The target is the anti-sigma F factor antagonist from Bacillales Family X. Incertae Sedis.

Target sequence: MFALETEKRDQVLIVRLSGELDHHTAPELRTALDRAIDGDGVRDIVLNLSALSFMDSSGIGVLLGRYKKVQSVGGRLVVCGLGPTVRRIFELAGLLKILTVAASEAEALDALGVA

Starting nanobody sequence: QVQLQESGGGLVAAGGSLRLSCAASGNTSSIKTVGWYRQAPGKERELVASINSRWPTKYADSVKGRFTISRDNAKNTVYLAMASLKPEDTAVYYCAATRRNIIFLKGGPEKFFDYWGQGTQVTVSS

Folding the sequences together gives this model.
Amino acid sequence: MFALETEKRDQVLIVRLSGELDHHTAPELRTALDRAIDGDGVRDIVLNLSALSFMDSSGIGVLLGRYKKVQSVGGRLVVCGLGPTVRRIFELAGLLKILTVAASEAEALDALGVA
Amino acid sequence: QVQLQESGGGLVAAGGSLRLSCAASGNTSSIKTVGWYRQAPGKERELVASINSRWPTKYADSVKGRFTISRDNAKNTVYLAMASLKPEDTAVYYCAATRRNIIFLKGGPEKFFDYWGQGTQVTVSS
Repeated sequence: MFALETEKRDQVLIVRLSGELDHHTAPELRTALDRAIDGDGVRDIVLNLSALSFMDSSGIGVLLGRYKKVQSVGGRLVVCGLGPTVRRIFELAGLLKILTVAASEAEALDALGVA
Repeated sequence: QVQLQESGGGLVAAGGSLRLSCAASGNTSSIKTVGWYRQAPGKERELVASINSRWPTKYADSVKGRFTISRDNAKNTVYLAMASLKPEDTAVYYCAATRRNIIFLKGGPEKFFDYWGQGTQVTVSS
């Protein structure tokens, strides 16, 4: 299964992913994230992966593409809630060197200057 | 604080049509996502369609092209129009709702829905 949940706080979009992010679900996720970023006065993203159980290279590509998209409009993307499986994937793919990681949504929002 | 009531079920011949209604009452303004589930005898409950004001409607592969979910906000009612019905569509159909702004890109576990109707039986005869 795969689900996308969003919550907007000022110019920050909180995005929560659940389930398995793979080549079957990655295209729809990309479209949904682009719609959310482009249409709603969004500058920054908090990406909560705490309920994500698996991610493959298709998913990595979607996340990196959205990181670059947010960066191109002067925004920031902060990831939180990395479980052991997804953290290992991030390590092997070198994402910890690229992406900002916080322990929780609260810490991510603090990093973005949002109460 | 939200109550859901399904209606429109019944017995129909294969190839026929039905329209289910899910009327919501109570604090309905906080509802973000509504789904139709079905449960056939001996099977798990499955999400067949969902509607959210922000996202395109979603359908299970088994019902795509035959079922249409729609919403009438003035009546606080969500509909499931079912066409070209098959015996395998026989099930109890449940309306479910959540305050979460969530969409299912694959599957649709029940745990994401807070409010449930009592169910309405749909029986498709061969």

Every structure and outcome here is computed, and none is measured.

## Trial 1: position 105

Changing the binder's CDR3 leucine 105 to isoleucine is expected to enhance affinity. Leu105 makes a backbone hydrogen bond with target Phe2 and packs against Phe2, Glu28 and Leu29. Ile105 keeps all of this and also reaches target Thr25, so its branching probably fits better between strand and helix. This variant becomes the current lead.

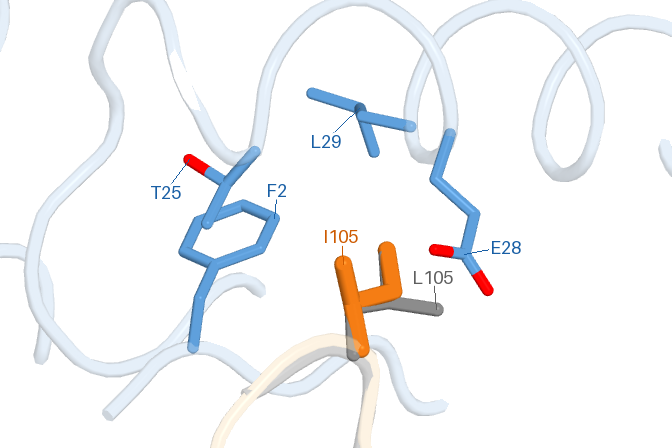
Leucine 105 (gray) to isoleucine (orange), with target Phe2, Thr25, Glu28 and Leu29 in blue. Each close-up shows one of several predicted models, with close polar atoms joined by dashes; the discussion ignores those that don't recur across predictions.

## Trial 2: positions 103 and 112

With isoleucine 103 to methionine and phenylalanine 112 to serine, the modelled interaction gets much weaker. Met103 preserves the backbone bond and packing with target Leu4, but little Ser112 gives up the ring's contact with target Met1. Binder Ile102 and Phe104 also leave target Ala3. Lost hydrophobic coverage is a plausible cause, though neither substitution is isolated.

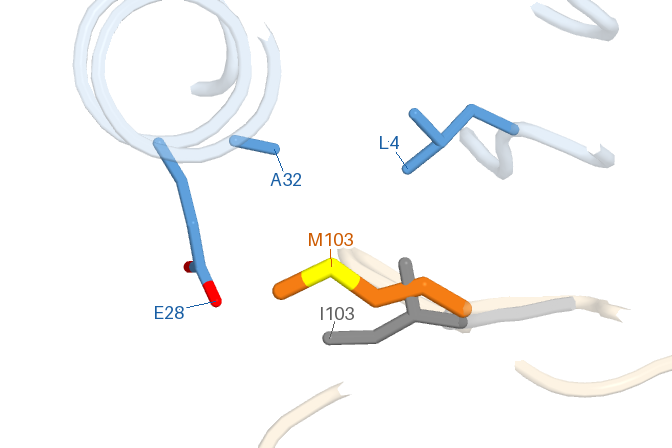
Isoleucine 103 to methionine, with target Leu4, Glu28 and Ala32.

## Trial 3: positions 58 and 104

The calculation strongly disfavors lysine 58 to serine combined with phenylalanine 104 to leucine. In the current lead, CDR2 Lys58 forms a salt bridge with target Glu28, and Phe104 rests on target Ala3. The variant cannot be placed reliably, so its contacts are unknown, although uncharged serine could not retain that bridge.

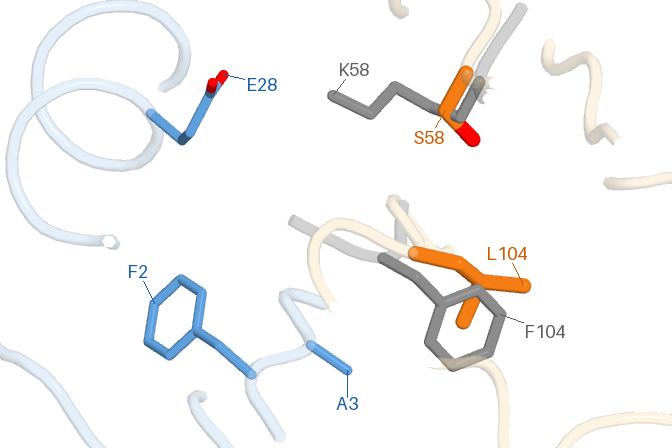
Phenylalanine 104 to leucine and lysine 58 to serine, with target Phe2, Ala3 and Glu28.

## Trial 4: positions 100, 106 and 112

Arginine 100 to lysine, lysine 106 to arginine and phenylalanine 112 to histidine make the nanobody far less likely to bind, by the model. Lys100 still lies against target Glu5 but loses the salt bridge, and His112 lets go of target Met1. Arg106 retains the contacts with target Met1, Phe2 and Thr25. As position 100 illustrates, preserving a charge need not preserve an ion pair.

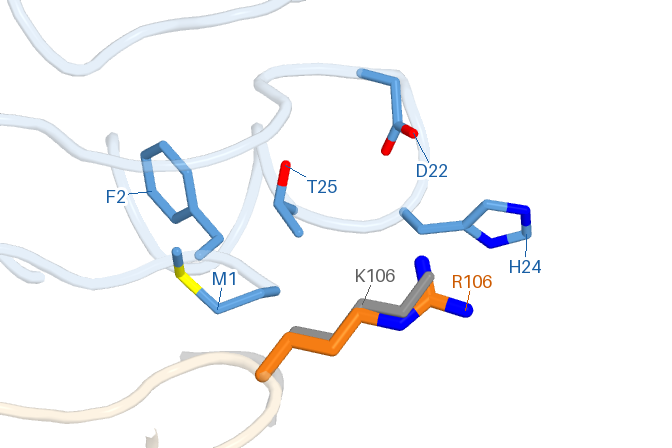
Lysine 106 to arginine, with target Met1, Phe2 and Thr25.

## Trial 5: positions 55, 103 and 104

Together, tryptophan 55 to glutamine, isoleucine 103 to leucine and phenylalanine 104 to aspartate are expected to reduce affinity sharply. Binder Trp55 spans target Leu4, Thr6, Ala32 and Arg35, while binder Ile103 and Phe104 cover target Leu4 and Ala3. No dependable pose emerges for the variant. Replacing two aromatic rings with polar groups presumably sacrifices much of this packing.

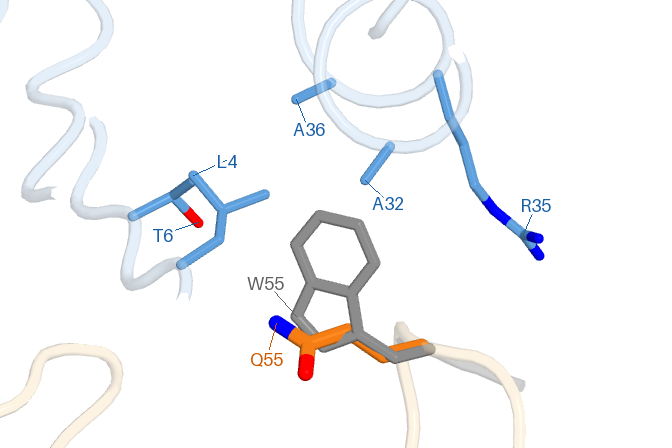
Tryptophan 55 to glutamine, overlaid on the earlier pose, with target Leu4, Thr6, Ala32 and Arg35.

## Trial 6: position 112

On its own, phenylalanine 112 to valine is strongly disfavored by the calculation. The ring sits against target Met1, whereas valine only grazes target Ala3. Other contacts shift too: binder Phe104 gains a backbone bond with target Leu4, while binder Trp55 loses target Leu4 and Thr6. This suggests that Phe112 helps position the whole loop.

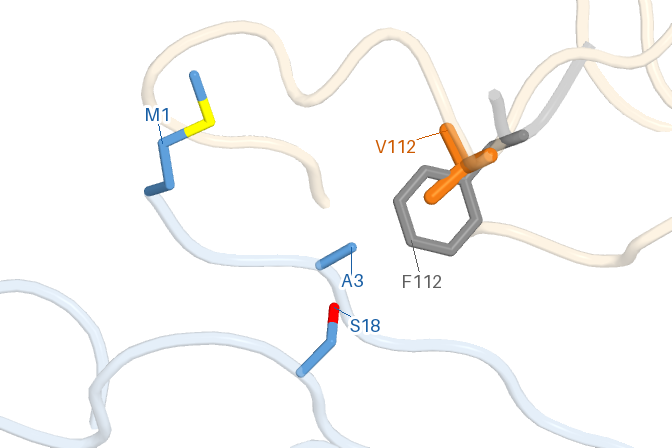
Phenylalanine 112 to valine, with target Met1, Ala3 and Ser18.

## Trial 7: positions 102 and 112

Pairing isoleucine 102 to valine with phenylalanine 112 to tyrosine greatly weakens the modelled interaction. The shorter Val102 keeps target Glu5 but misses Ala3. Tyr112 trades packing against target Met1 for a hydrogen bond to target Ser18. The new bond apparently cannot repay the lost nonpolar contacts, though either substitution could be responsible.

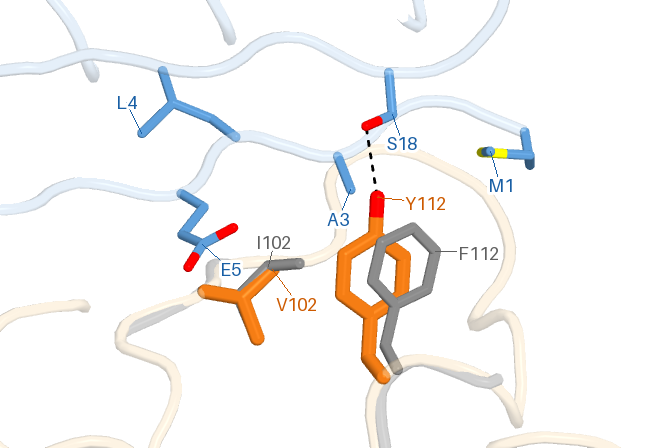
Isoleucine 102 to valine and phenylalanine 112 to tyrosine, with target Met1, Ala3, Glu5 and Ser18.

## Trial 8: positions 102, 104 and 105

A variant with isoleucine 102 to asparagine, phenylalanine 104 to tyrosine and isoleucine 105 to leucine is much less likely to bind, by the model. Its placement is too uncertain to read contacts from. Added polarity over target Ala3 may be costly, and Leu105 undoes the substitution that reaches target Thr25.

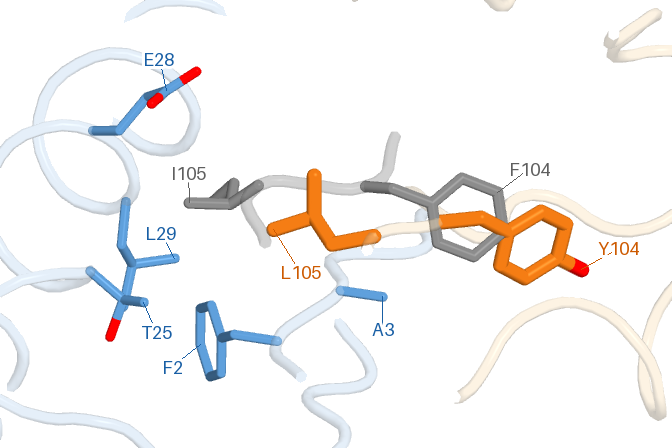
Isoleucine 105 to leucine and phenylalanine 104 to tyrosine, overlaid on the earlier pose, with target Phe2, Ala3 and Thr25.

## Trial 9: positions 54 and 103

With arginine 54 to glutamate and isoleucine 103 to leucine, the modelled interaction gets stronger. Binder Arg54 pairs with target Asp40 in the starting design, but in the current lead it only brushes target Arg35. Glu54 has no lasting contact, and Leu103 keeps the backbone bond and packing with target Leu4.

Binder Trp55 and Ile102 actually lose target Thr6 and Ala3, respectively, so contacts do not explain the gain. Relief of charge repulsion near Arg35 is one possibility. Both substitutions enter the current lead.

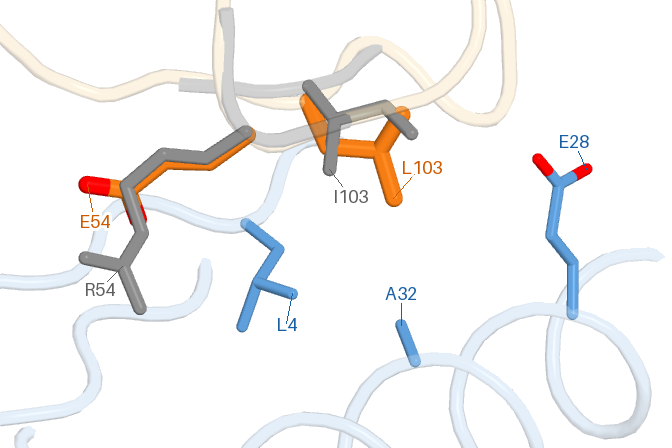
Isoleucine 103 to leucine and arginine 54 to glutamate, with target Leu4, Glu28 and Ala32.

## Trial 10: position 101

Asparagine 101 to proline is expected to reduce affinity greatly. Binder Asn101 pairs backbone to backbone with target Thr6 and forms a further hydrogen bond to it. The variant has no trustworthy pose. Proline lacks an amide hydrogen and restricts the backbone, either of which could disrupt this pairing.

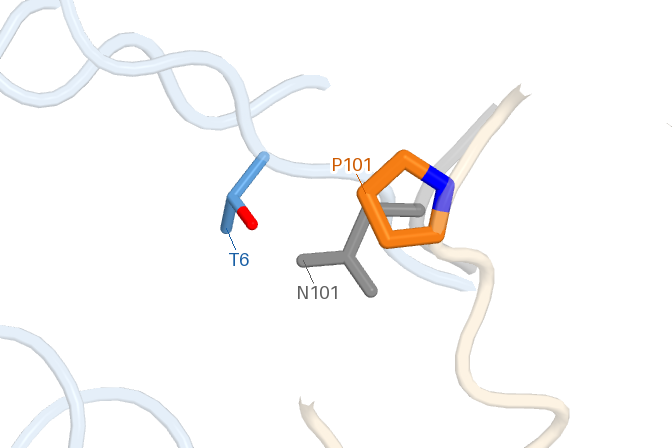
Asparagine 101 to proline, with target Thr6.

## Trial 11: positions 100 and 101

The combination of arginine 100 to serine and asparagine 101 to leucine is heavily disfavored by the calculation. Ser100 still touches target Glu5, but a hydrogen bond replaces the salt bridge. Leu101 retains only the backbone bond to target Thr6. Backbone pairing here seems to need support from matching polar side chains.

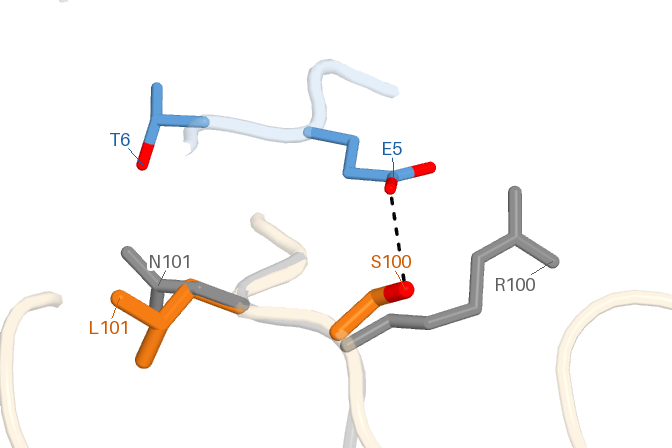
Asparagine 101 to leucine and arginine 100 to serine, with target Glu5 and Thr6.

## Trial 12: positions 100, 102 and 105

After arginine 100 to methionine, isoleucine 102 to methionine and isoleucine 105 to arginine, binding is far less likely, by the model. Without a reliable pose, explanations are tentative. Met100 cannot form the salt bridge to target Glu5, and Arg105 would bring a long, charged group to where isoleucine nestles against target Phe2 and Leu29.

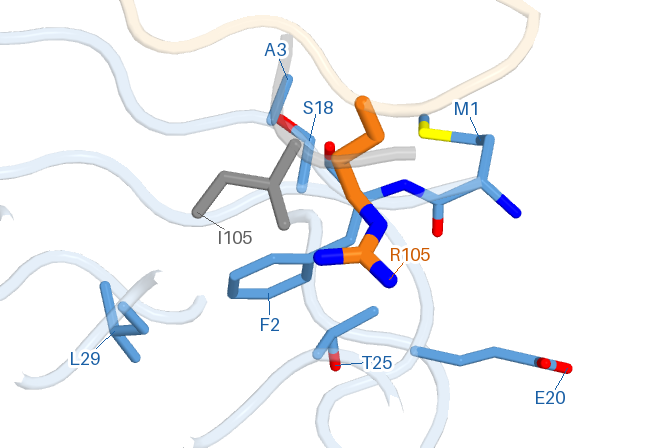
Isoleucine 105 to arginine, overlaid on the earlier pose, with target Phe2, Glu20, Thr25 and Leu29.

## Trial 13: positions 56, 101 and 111

Proline 56 to valine, asparagine 101 to aspartate and lysine 111 to glutamine leave the modelled interaction much weaker. Val56 loses a glancing contact with target Arg35, and Gln111 still skims target Met1. Asp101 keeps only its backbone bond to target Thr6.

Elsewhere, binder Phe104 gains a backbone bond to target Leu4, binder Ile105 loses its bond to target Phe2, and binder Trp55 leaves target Leu4 and Ala32. The loops appear to settle less favorably, but no single substitution can be blamed.

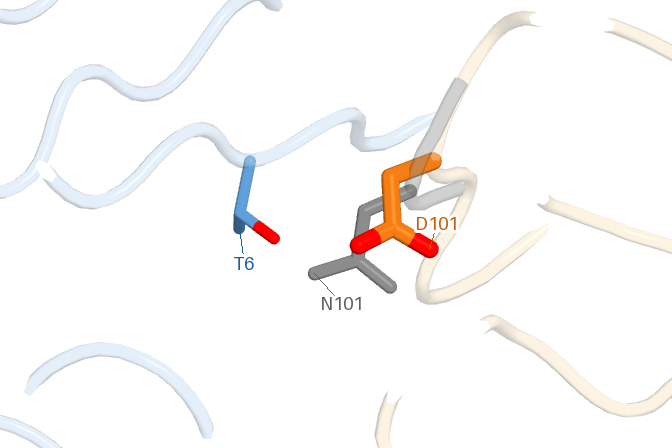
Asparagine 101 to aspartate, with target Thr6.

## Trial 14: position 103

Returning leucine 103 to isoleucine leaves predicted affinity about the same. Both residues pair with and pack against target Leu4, and isoleucine adds target Thr6. Binder Trp55 exchanges target Leu4 for Thr6 and Leu13, while binder Ile105 loses target Phe2, so gains and losses may cancel. The result points to Glu54 as the source of the improvement in trial 9. The current lead keeps Leu103.

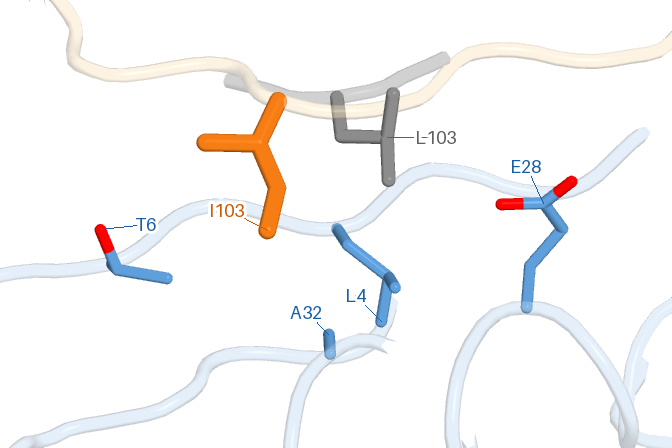
Leucine 103 to isoleucine, with target Leu4, Thr6, Glu28 and Ala32.

## Trial 15: positions 101, 103 and 106

Combining asparagine 101 to histidine, leucine 103 to isoleucine and lysine 106 to isoleucine is expected to reduce affinity substantially. Their backbone bonds survive, but His101 replaces the additional hydrogen bond to target Thr6 with packing. Ile106 loses target Met1 and Thr25, and neighboring Ile105 loses target Thr25 and Leu29. Since Ile103 alone is neutral, position 101, 106 or both probably account for the drop.

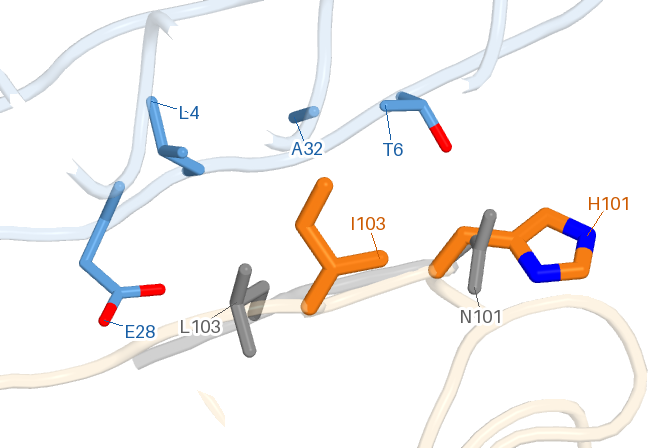
Leucine 103 to isoleucine and asparagine 101 to histidine, with target Leu4, Thr6, Glu28 and Ala32.

## Trial 16: positions 54, 107 and 108

Glutamate 54 to lysine, glycine 107 to leucine and glycine 108 to alanine are strongly disfavored as a set by the calculation. Of the original residues, only Gly107 even grazes the target, at Met1, and the variant's pose is unresolved. The glycines may permit a turn that larger residues resist, and Lys54 restores the positive charge removed in trial 9.

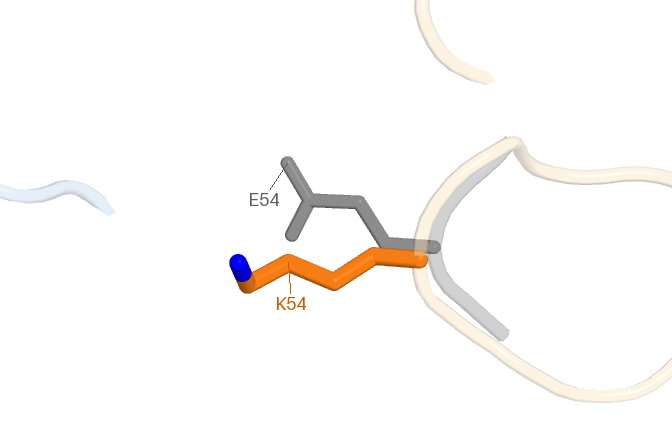
Glutamate 54 to lysine, with no target residue close enough to draw.

## Trial 17: positions 57, 99 and 110

Threonine 57 to proline, arginine 99 to glutamate and glutamate 110 to alanine make the nanobody more likely to bind, by the model. None of these positions holds a target contact before or after. Binder Trp55, however, regains target Thr6 and adds a hydrogen bond to the backbone of target Ala32, while binder Leu103 loses its packing against target Leu4. An indirect effect on loop shape seems plausible, though the credit cannot be divided. All three substitutions are kept.

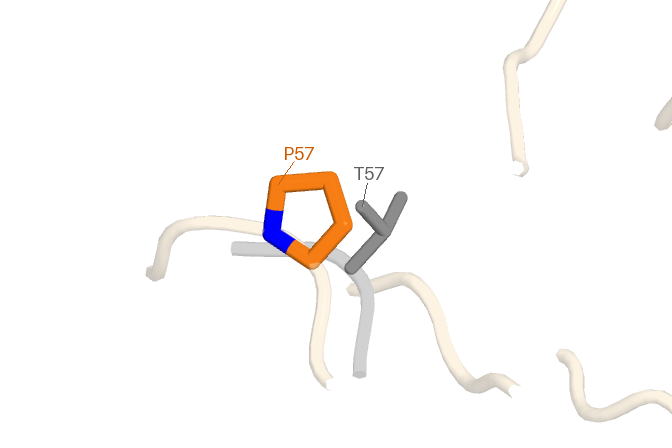
Threonine 57 to proline, with no target residue close enough to draw.

## What the predictions favor

The best design overall comes from trial 17. It carries Glu54, Pro57, Glu99, Leu103, Ile105 and Ala110, and is far more likely to bind than the starting nanobody, by the model.

Final sequence: QVQLQESGGGLVAAGGSLRLSCAASGNTSSIKTVGWYRQAPGKERELVASINSEWPPKYADSVKGRFTISRDNAKNTVYLAMASLKPEDTAVYYCAATERNILFIKGGPAKFFDYWGQGTQVTVSS

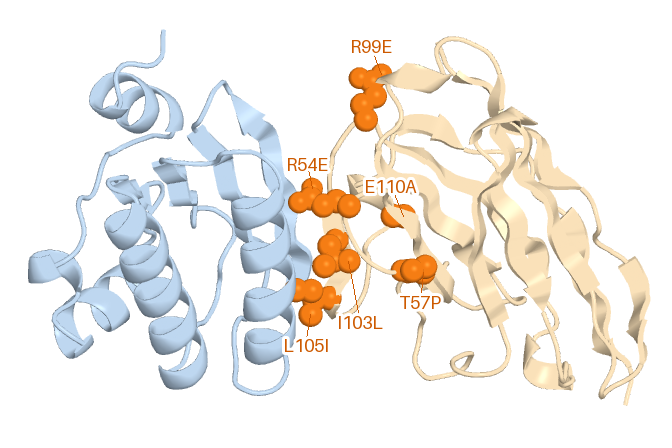
The final complex, with the target pale blue, the binder pale orange and side chains that differ from the start as orange spheres.

The confidently predicted interface centers on CDR3 running along the target's N-terminal strand. Binder Asn101 pairs through its backbone with target Thr6, binder Leu103 with target Leu4, and binder Ile105 and Lys106 with target Phe2.

Along this stretch, the predictions favor arginine at 100 for the salt bridge to target Glu5 and asparagine at 101 for the additional hydrogen bond. They favor hydrophobic residues from 102 to 105, with leucine or isoleucine at 103 and isoleucine at 105. Binder Lys106, Pro109 and Phe112 gather around target Met1. In CDR2, the favored design has a large aromatic Trp55 bridging strand and helix, Lys58 opposite target Glu28, and glutamate in place of arginine at 54.

The clearest things to avoid are proline at 101 and valine at 112, each disfavored alone. Combined substitutions also argue, less directly, against polar replacements at the hydrophobic positions, giving up either salt bridge, and replacing the glycines at 107 and 108.